# Tuning a minibinder against Lon protease

The starting design is a 67-residue minibinder with three helices. Its target comes from the Lon protease of Pseudomonadota and may be a single domain of that enzyme.

Target sequence: MNAERSERIEIPALPLRDVVVYPHMVIPLFVGREKSIRCLEAAMDQDKKVLMVAQKDATMDEPGVNDLFSVGTVASILQMLKLPDGTVKVLVEGIQRARITTLADNGEHFSAQAEYLASTSIDEQEQEVMIRTAVNQFDGYIKLNKKIRRKS

Starting binder sequence: MSSKDFARLMESYNVGVMYMKGEIPVSKKEAREFVEFLEKLAKTKLSKAARLLVRRQLKAYRDIINN

Predicted complex (target, then binder):
């Protein structure tokens, strides 16, 4: 296992209901929840980075720490604009996925400790080894998932 | 294969695994982008293992698109 890309970060985390942000995606978001607005403001006061993380239930108005997926996407805030109705339009660019190791609710907004999910450049021989490993592991996951997941 | 294509292929694999584990959702938009990339990659010269991985990833993301 190569762990050289397991950089840990601490970052404000923004729960998303209906949108999945992934790397290189540029998308405007409309944010109305006070906690989410405070999250964006905190990010703007630091390095303009925010961890975008999907809610397991899109209809939940006040998700807790267990209501979010465990992998999200670190995004850069490109622009932030307060609209007349109090919502915030924010333009974000997905940068890199990160796995949440600790998610905390500090009363103002979510804050995550996370590790970047990164790949390294490798030569073609090493590429082939990784591909063969992926084939074997993926096949195992598909078979296990079929046994567990029942089409009811 | 190129460094860029390899990274994208492995991303499709890693995202697929995380999705099956329930760690991340995959939207139909992202799934369609993976399918488009994988279909293009399948038209290139690939090792036997790479072609098999591409085929399996295509099936997985097509299932997401169609559900």

The binder's first and third helices lie against a target helix bearing Ile131, Ala134, Val135, Phe138 and Tyr141. At the edge of this largely hydrophobic surface, binder Arg56 forms a salt bridge with target Asp139.

Nothing here is measured: the structures and all effects on binding are computer predictions. Each trial is compared with the reference, meaning the best design so far.

## Trial 1

Q: What happens when binder Glu23 goes to Asp and Leu53 to Val?

A: The design ranks about level with the reference, which stays. Asp23, in a loop, keeps the salt bridge to target Arg99 and adds a hydrogen bond to target Ser70. The shorter Val53, in the third helix, loses target Ala134 and only grazes Ile131 and Val135. A gain and a loss may cancel.

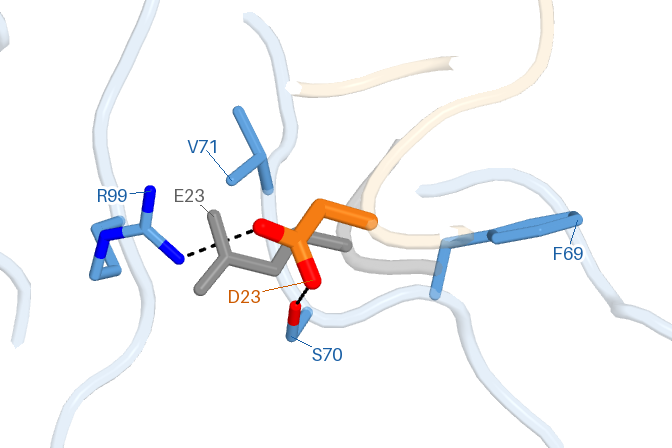
Glu23 to Asp near target Ser70 and Arg99, with the old side chain gray, the new one orange and target residues blue. Here and below, any dashes link polar atoms that lie close in one sampled model; only those that persist from model to model count as bonds in the text.

## Trial 2

Q: How do Val17 to Ile and Lys21 to Arg, both in the binder's first helix, fare?

A: The pair ranks higher and becomes the reference. Ile17 adds target Gln137 to its contacts with Phe138 and Tyr141. Arg21 stays against target Tyr141, reaches further along the chain and forms a salt bridge with Asp18. The pose shifts, and binder Tyr13 now hydrogen-bonds to the target's Asp18 backbone. Longer side chains may help bridge the target's helix and loop, but neither mutation is tested alone.

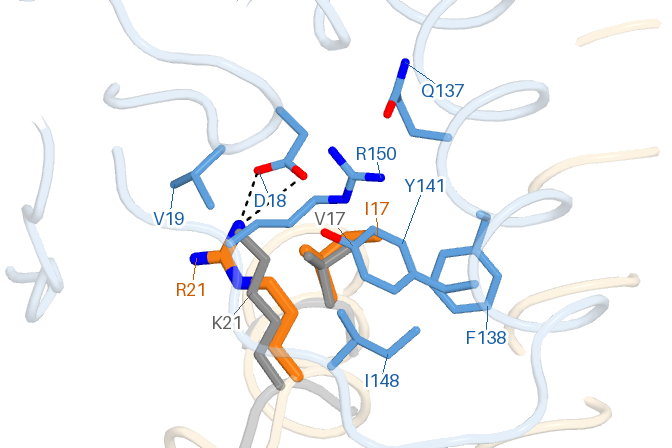
Lys21 to Arg and Val17 to Ile near target Asp18, Phe138 and Tyr141, with the old binder overlaid on the new pose.

## Trial 3

Q: What does Arg56 to His do in the binder's third helix?

A: It is computed to be unfavorable. Histidine still touches target Phe138, Asp139 and Ile142, but the salt bridge to Asp139 disappears and the pose shifts. A shorter, mostly neutral side chain is probably a poor partner for that acid.

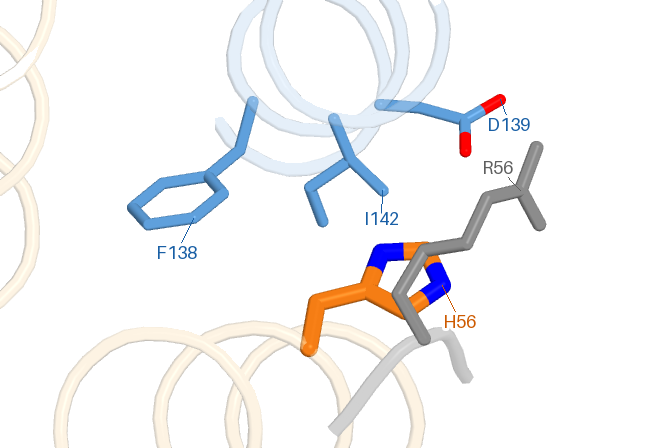
Arg56 to His beside target Phe138, Asp139 and Ile142.

## Trial 4

Q: How does the binder respond to Tyr13 to Phe with Gly16 to Leu?

A: It ranks lower. Lacking the hydroxyl, Phe13 loses both the hydrogen bond and the packing with target Asp18. Leu16 presses against target Phe138, which glycine only brushed. The pose moves, and binder Asn14 leaves target Val19 and Val20. Either mutation could be responsible.

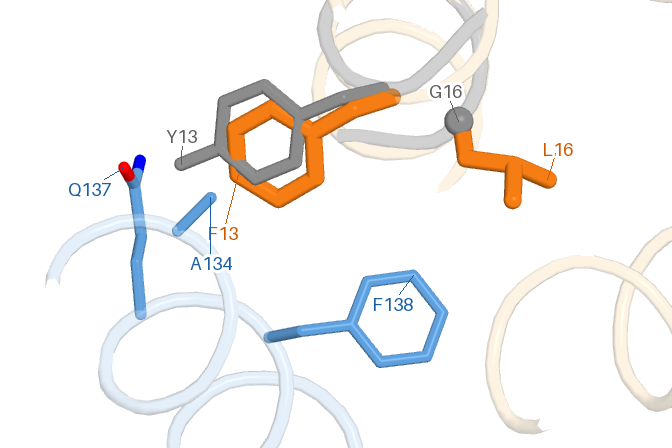
Tyr13 to Phe and Gly16 to Leu near target Ala134, Gln137 and Phe138, with the old binder overlaid on the new pose.

## Trial 5

Q: What follows from changing binder Ile17 to Lys?

A: The variant ranks below the reference. Lysine keeps target Tyr141 but gives up Gln137 and Phe138. This partly aromatic patch seems to suit a branched hydrophobic group better than a flexible, charged one.

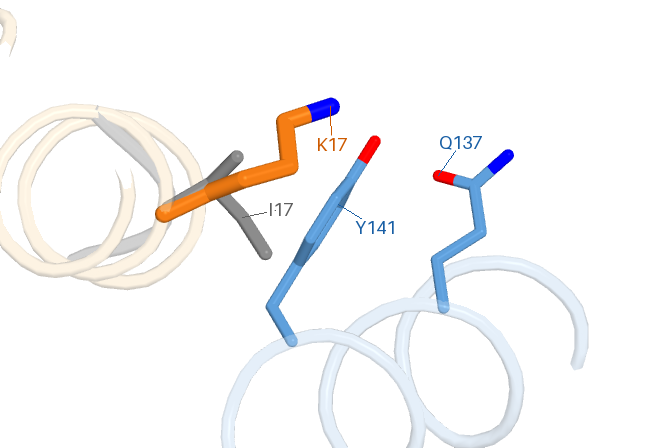
Ile17 to Lys near target Gln137 and Tyr141, with the old binder overlaid on the new pose.

## Trial 6

Q: What about Met10 to Trp with Glu11 to Ile in the binder's first helix?

A: Together they are computed to be unfavorable. Trp10 settles against target Met130 and Ala134, where methionine had only glancing contacts, while position 11 stays marginal. The pose shifts, breaking binder Tyr13's hydrogen bond to target Asp18. The large ring may displace the helix, though its effect is not isolated.

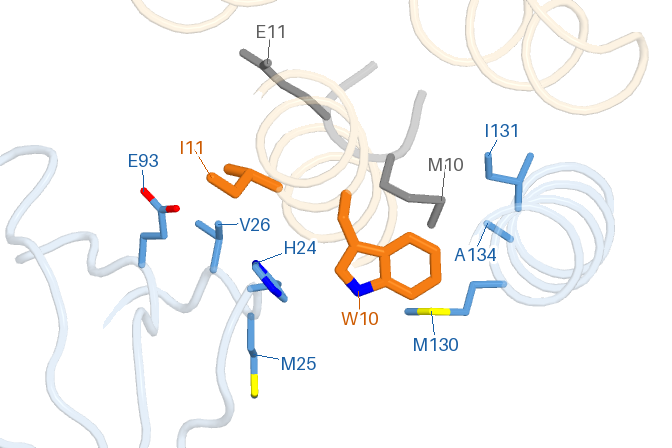
Met10 to Trp and Glu11 to Ile near target Met25, Val26, Met130 and Ala134.

## Trial 7

Q: Where does Phe6 to Met, early in the binder's first helix, leave the design?

A: It ranks far higher and becomes the reference. Methionine retains target Gln127, Met130 and Ile131 and trades Ile122 for Tyr22. Binder Met18 also reaches target Pro28. A flexible hydrophobic chain may fit here more easily than a rigid ring, although the contacts hardly explain so large a gain.

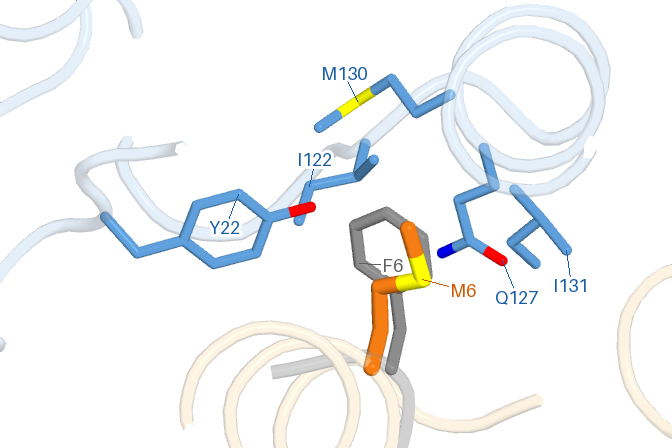
Phe6 to Met among target Tyr22, Ile122, Gln127, Met130 and Ile131.

## Trial 8

Q: What if binder Met6 returns to Phe while Tyr13 goes to His?

A: The design ranks far lower. Phe6 touches all of methionine's partners plus target Ile122. His13 loses target Asp18 and hydrogen-bonds to Gln137 instead. The reversal undoes the previous gain in sequence, but this pair cannot show each mutation's share of the loss.

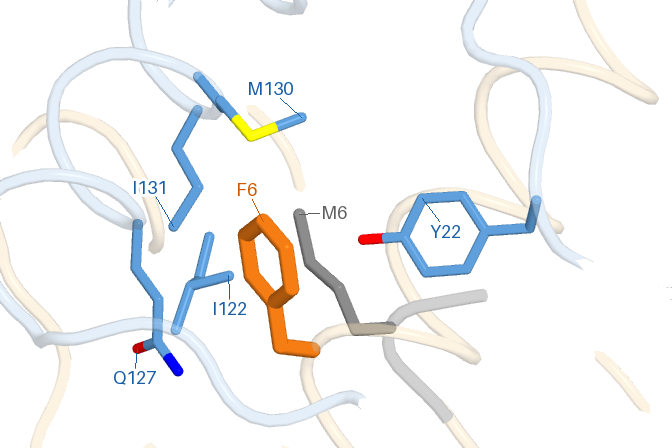
Met6 to Phe near target Tyr22, Ile122, Met130 and Ile131.

## Trial 9

Q: And binder Tyr13 to His on its own?

A: This is computed to be strongly unfavorable. Here histidine keeps the hydrogen bond to the target's Asp18 backbone and adds one to Gln137, yet no longer packs against Asp18. Hydrogen bonding alone apparently cannot replace tyrosine's fit.

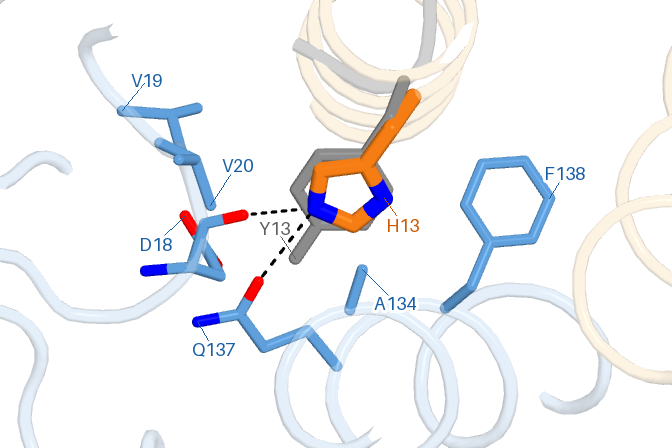
Tyr13 to His near target Asp18, Ala134, Gln137 and Phe138.

## Trial 10

Q: How does Tyr13 to Asn compare in the binder?

A: It ranks far below the reference. The complex cannot be modelled with confidence, so no new contacts can be described. Asparagine is plausibly too small to span target Asp18 and Phe138 as tyrosine does.

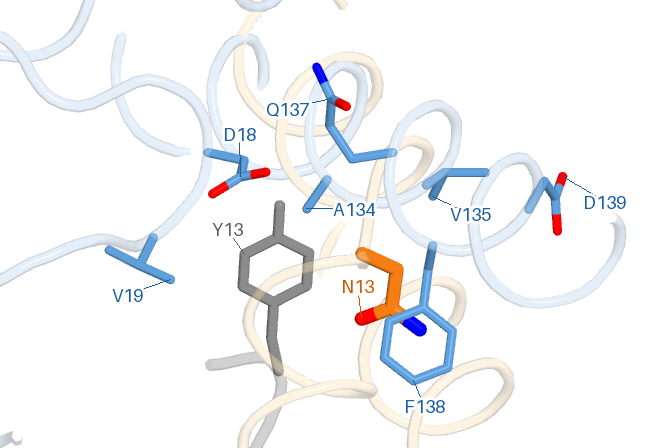
Tyr13 to Asn near target Asp18, Ala134 and Phe138, with the variant overlaid on the earlier pose.

## Trial 11

Q: What comes of binder Glu11 to Phe with Asn14 to Leu?

A: The combination ranks far lower, without a reliable pose. In the reference, Glu11 just grazes target Met25, whereas Asn14 rests against target Val19, Val20 and Ile27 and hydrogen-bonds to the Val20 backbone. Leucine's side chain cannot make that bond, which may matter, but Phe11 could also contribute.

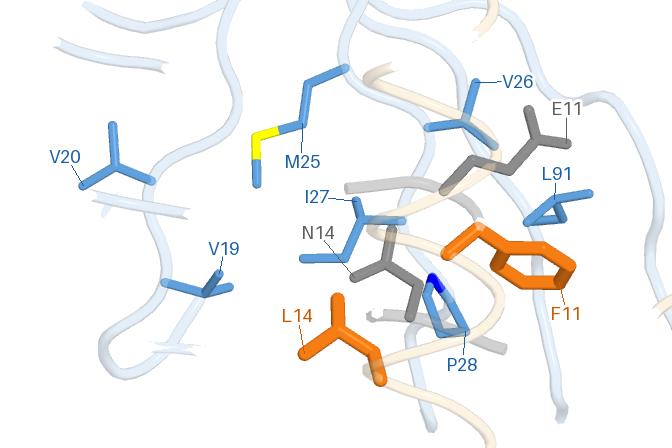
Asn14 to Leu and Glu11 to Phe near target Val19, Val20, Met25 and Ile27.

## Trial 12

Q: What is the effect of Gly16 to Ala in the binder's first helix?

A: The computed effect is very unfavorable. The added methyl meets target Phe138, while binder Tyr13 and Ile17 stop packing against target Gln137. Alanine usually stabilizes helices, but here the helix may need glycine's small size to approach closely. That would also fit the earlier variant containing Leu16.

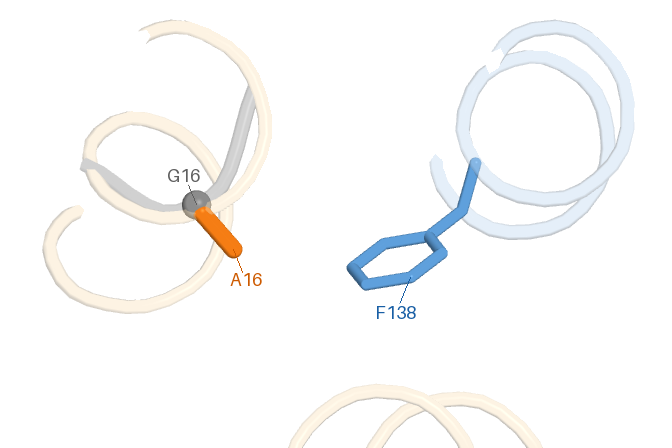
Gly16 to Ala beside target Phe138, with the old binder overlaid on the new pose.

## Trial 13

Q: How does binder Glu11 to Pro turn out?

A: It ranks far lower, and its placement is uncertain. Glutamate's faint contact with target Met25 seems little to lose. More likely, proline, which lacks a backbone amide hydrogen, disrupts the first helix.

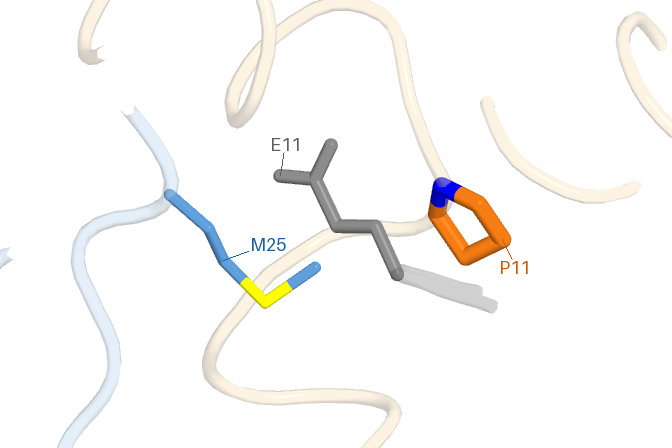
Glu11 to Pro near target Met25, with the variant overlaid on the earlier pose.

## Trial 14

Q: What results from combining binder Tyr13 to Phe and Leu53 to Val?

A: The design ranks much lower. Phe13 again loses target Asp18, and Val53 withdraws from target Ile131, Ala134 and Val135. The pose shifts, pulling binder Asn14 off the target's loop. Since Val53 appeared in a neutral pair earlier, Phe13 is the likelier cause, though this is unproven.

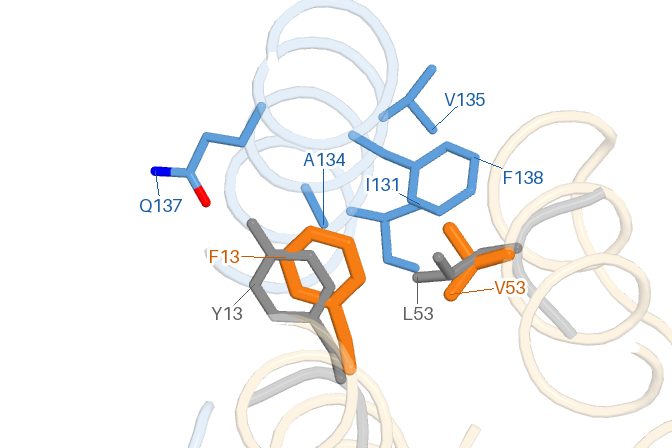
Tyr13 to Phe and Leu53 to Val near target Ile131, Val135 and Phe138, with the old binder overlaid on the new pose.

## Trial 15

Q: What do Ala7 to Ile and Val15 to Phe do in the binder's first helix?

A: They are computed to be favorable and carry forward as the reference. Ile7 keeps target Tyr22 and extends to Ile122. Binder Met6 also reaches that isoleucine, and binder Ser3 hydrogen-bonds to its backbone. Position 15 has no lasting target contact before or after. Fuller hydrophobic packing around target Ile122 could explain the gain, but an indirect effect of Phe15 remains possible.

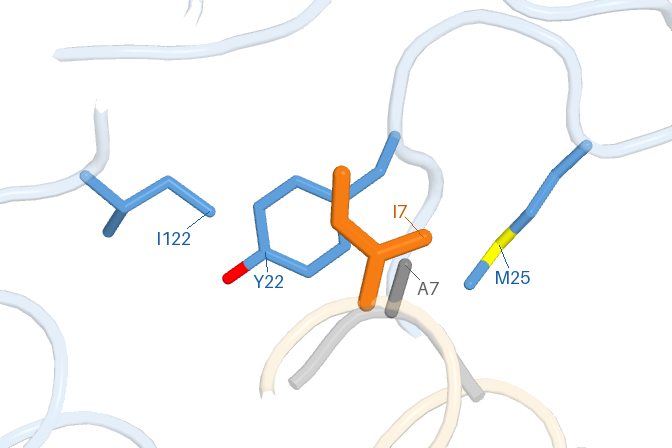
Ala7 to Ile near target Tyr22, Met25 and Ile122.

## Trial 16

Q: What happens with Ser3 to Glu near the binder's amino terminus?

A: The mutation ranks lower. Glutamate leans on target Ser121 and forfeits the hydrogen bond to the Ile122 backbone. Binder Met6 loses target Ile122 as well. A short hydroxyl side chain seems better suited to this loop.

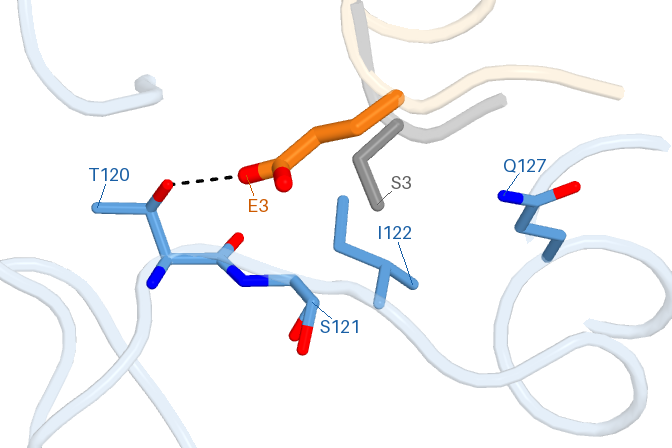
Ser3 to Glu near target Ser121, Ile122 and Gln127.

## Trial 17

Q: How do binder Met1 to Leu and Tyr13 to Trp fare?

A: The pair is computed to be highly unfavorable. Leu1 preserves the backbone hydrogen bond to target Gln127. Trp13 hydrogen-bonds to target Asp18 but loses the packing there. Binder Ile17 leaves target Phe138, and binder Met20 and Arg56 leave target Ile142. The bulkier ring may pry the surfaces apart, though it is not tested alone.

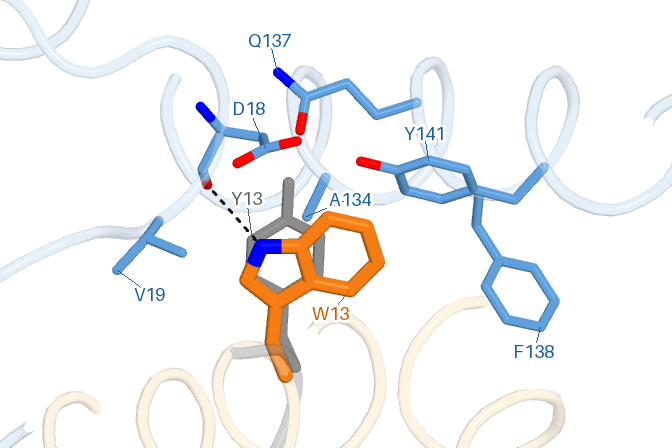
Tyr13 to Trp near target Asp18, Ala134, Gln137 and Phe138.

## What this target wants

The best design comes from trial 15. It ranks far higher than the start and has a confidently predicted interface. It carries Phe6 to Met, Ala7 to Ile, Val15 to Phe, Val17 to Ile and Lys21 to Arg.

Final binder sequence: MSSKDMIRLMESYNFGIMYMRGEIPVSKKEAREFVEFLEKLAKTKLSKAARLLVRRQLKAYRDIINN

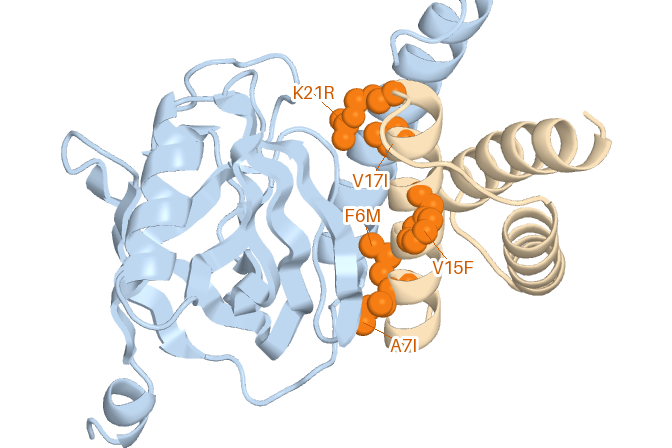
The final complex, with the target pale blue, the binder pale orange and side chains that differ from the start as orange spheres.

The predictions favor hydrophobic cover along the target's helix. Binder Met6, the clearest single gain, lies by target Met130 and Ile131, with binder Ile7 alongside at target Tyr22 and Ile122. Binder Ile17 and Met20 cover target Phe138 and Tyr141, while binder Leu53 rests on target Ile131 and Val135.

They also favor well-placed polar groups. Tyrosine at binder position 13 both packs against and hydrogen-bonds to target Asp18. Binder Ser3 and Asn14 bond to the backbone of target loops, and binder Arg21 and Arg56 pair with target Asp18 and Asp139, respectively.

In the binder, the predictions argue against replacing Tyr13, enlarging Gly16, placing lysine at 17 or glutamate at 3, removing the charge at 56, and putting proline in the middle of the first helix.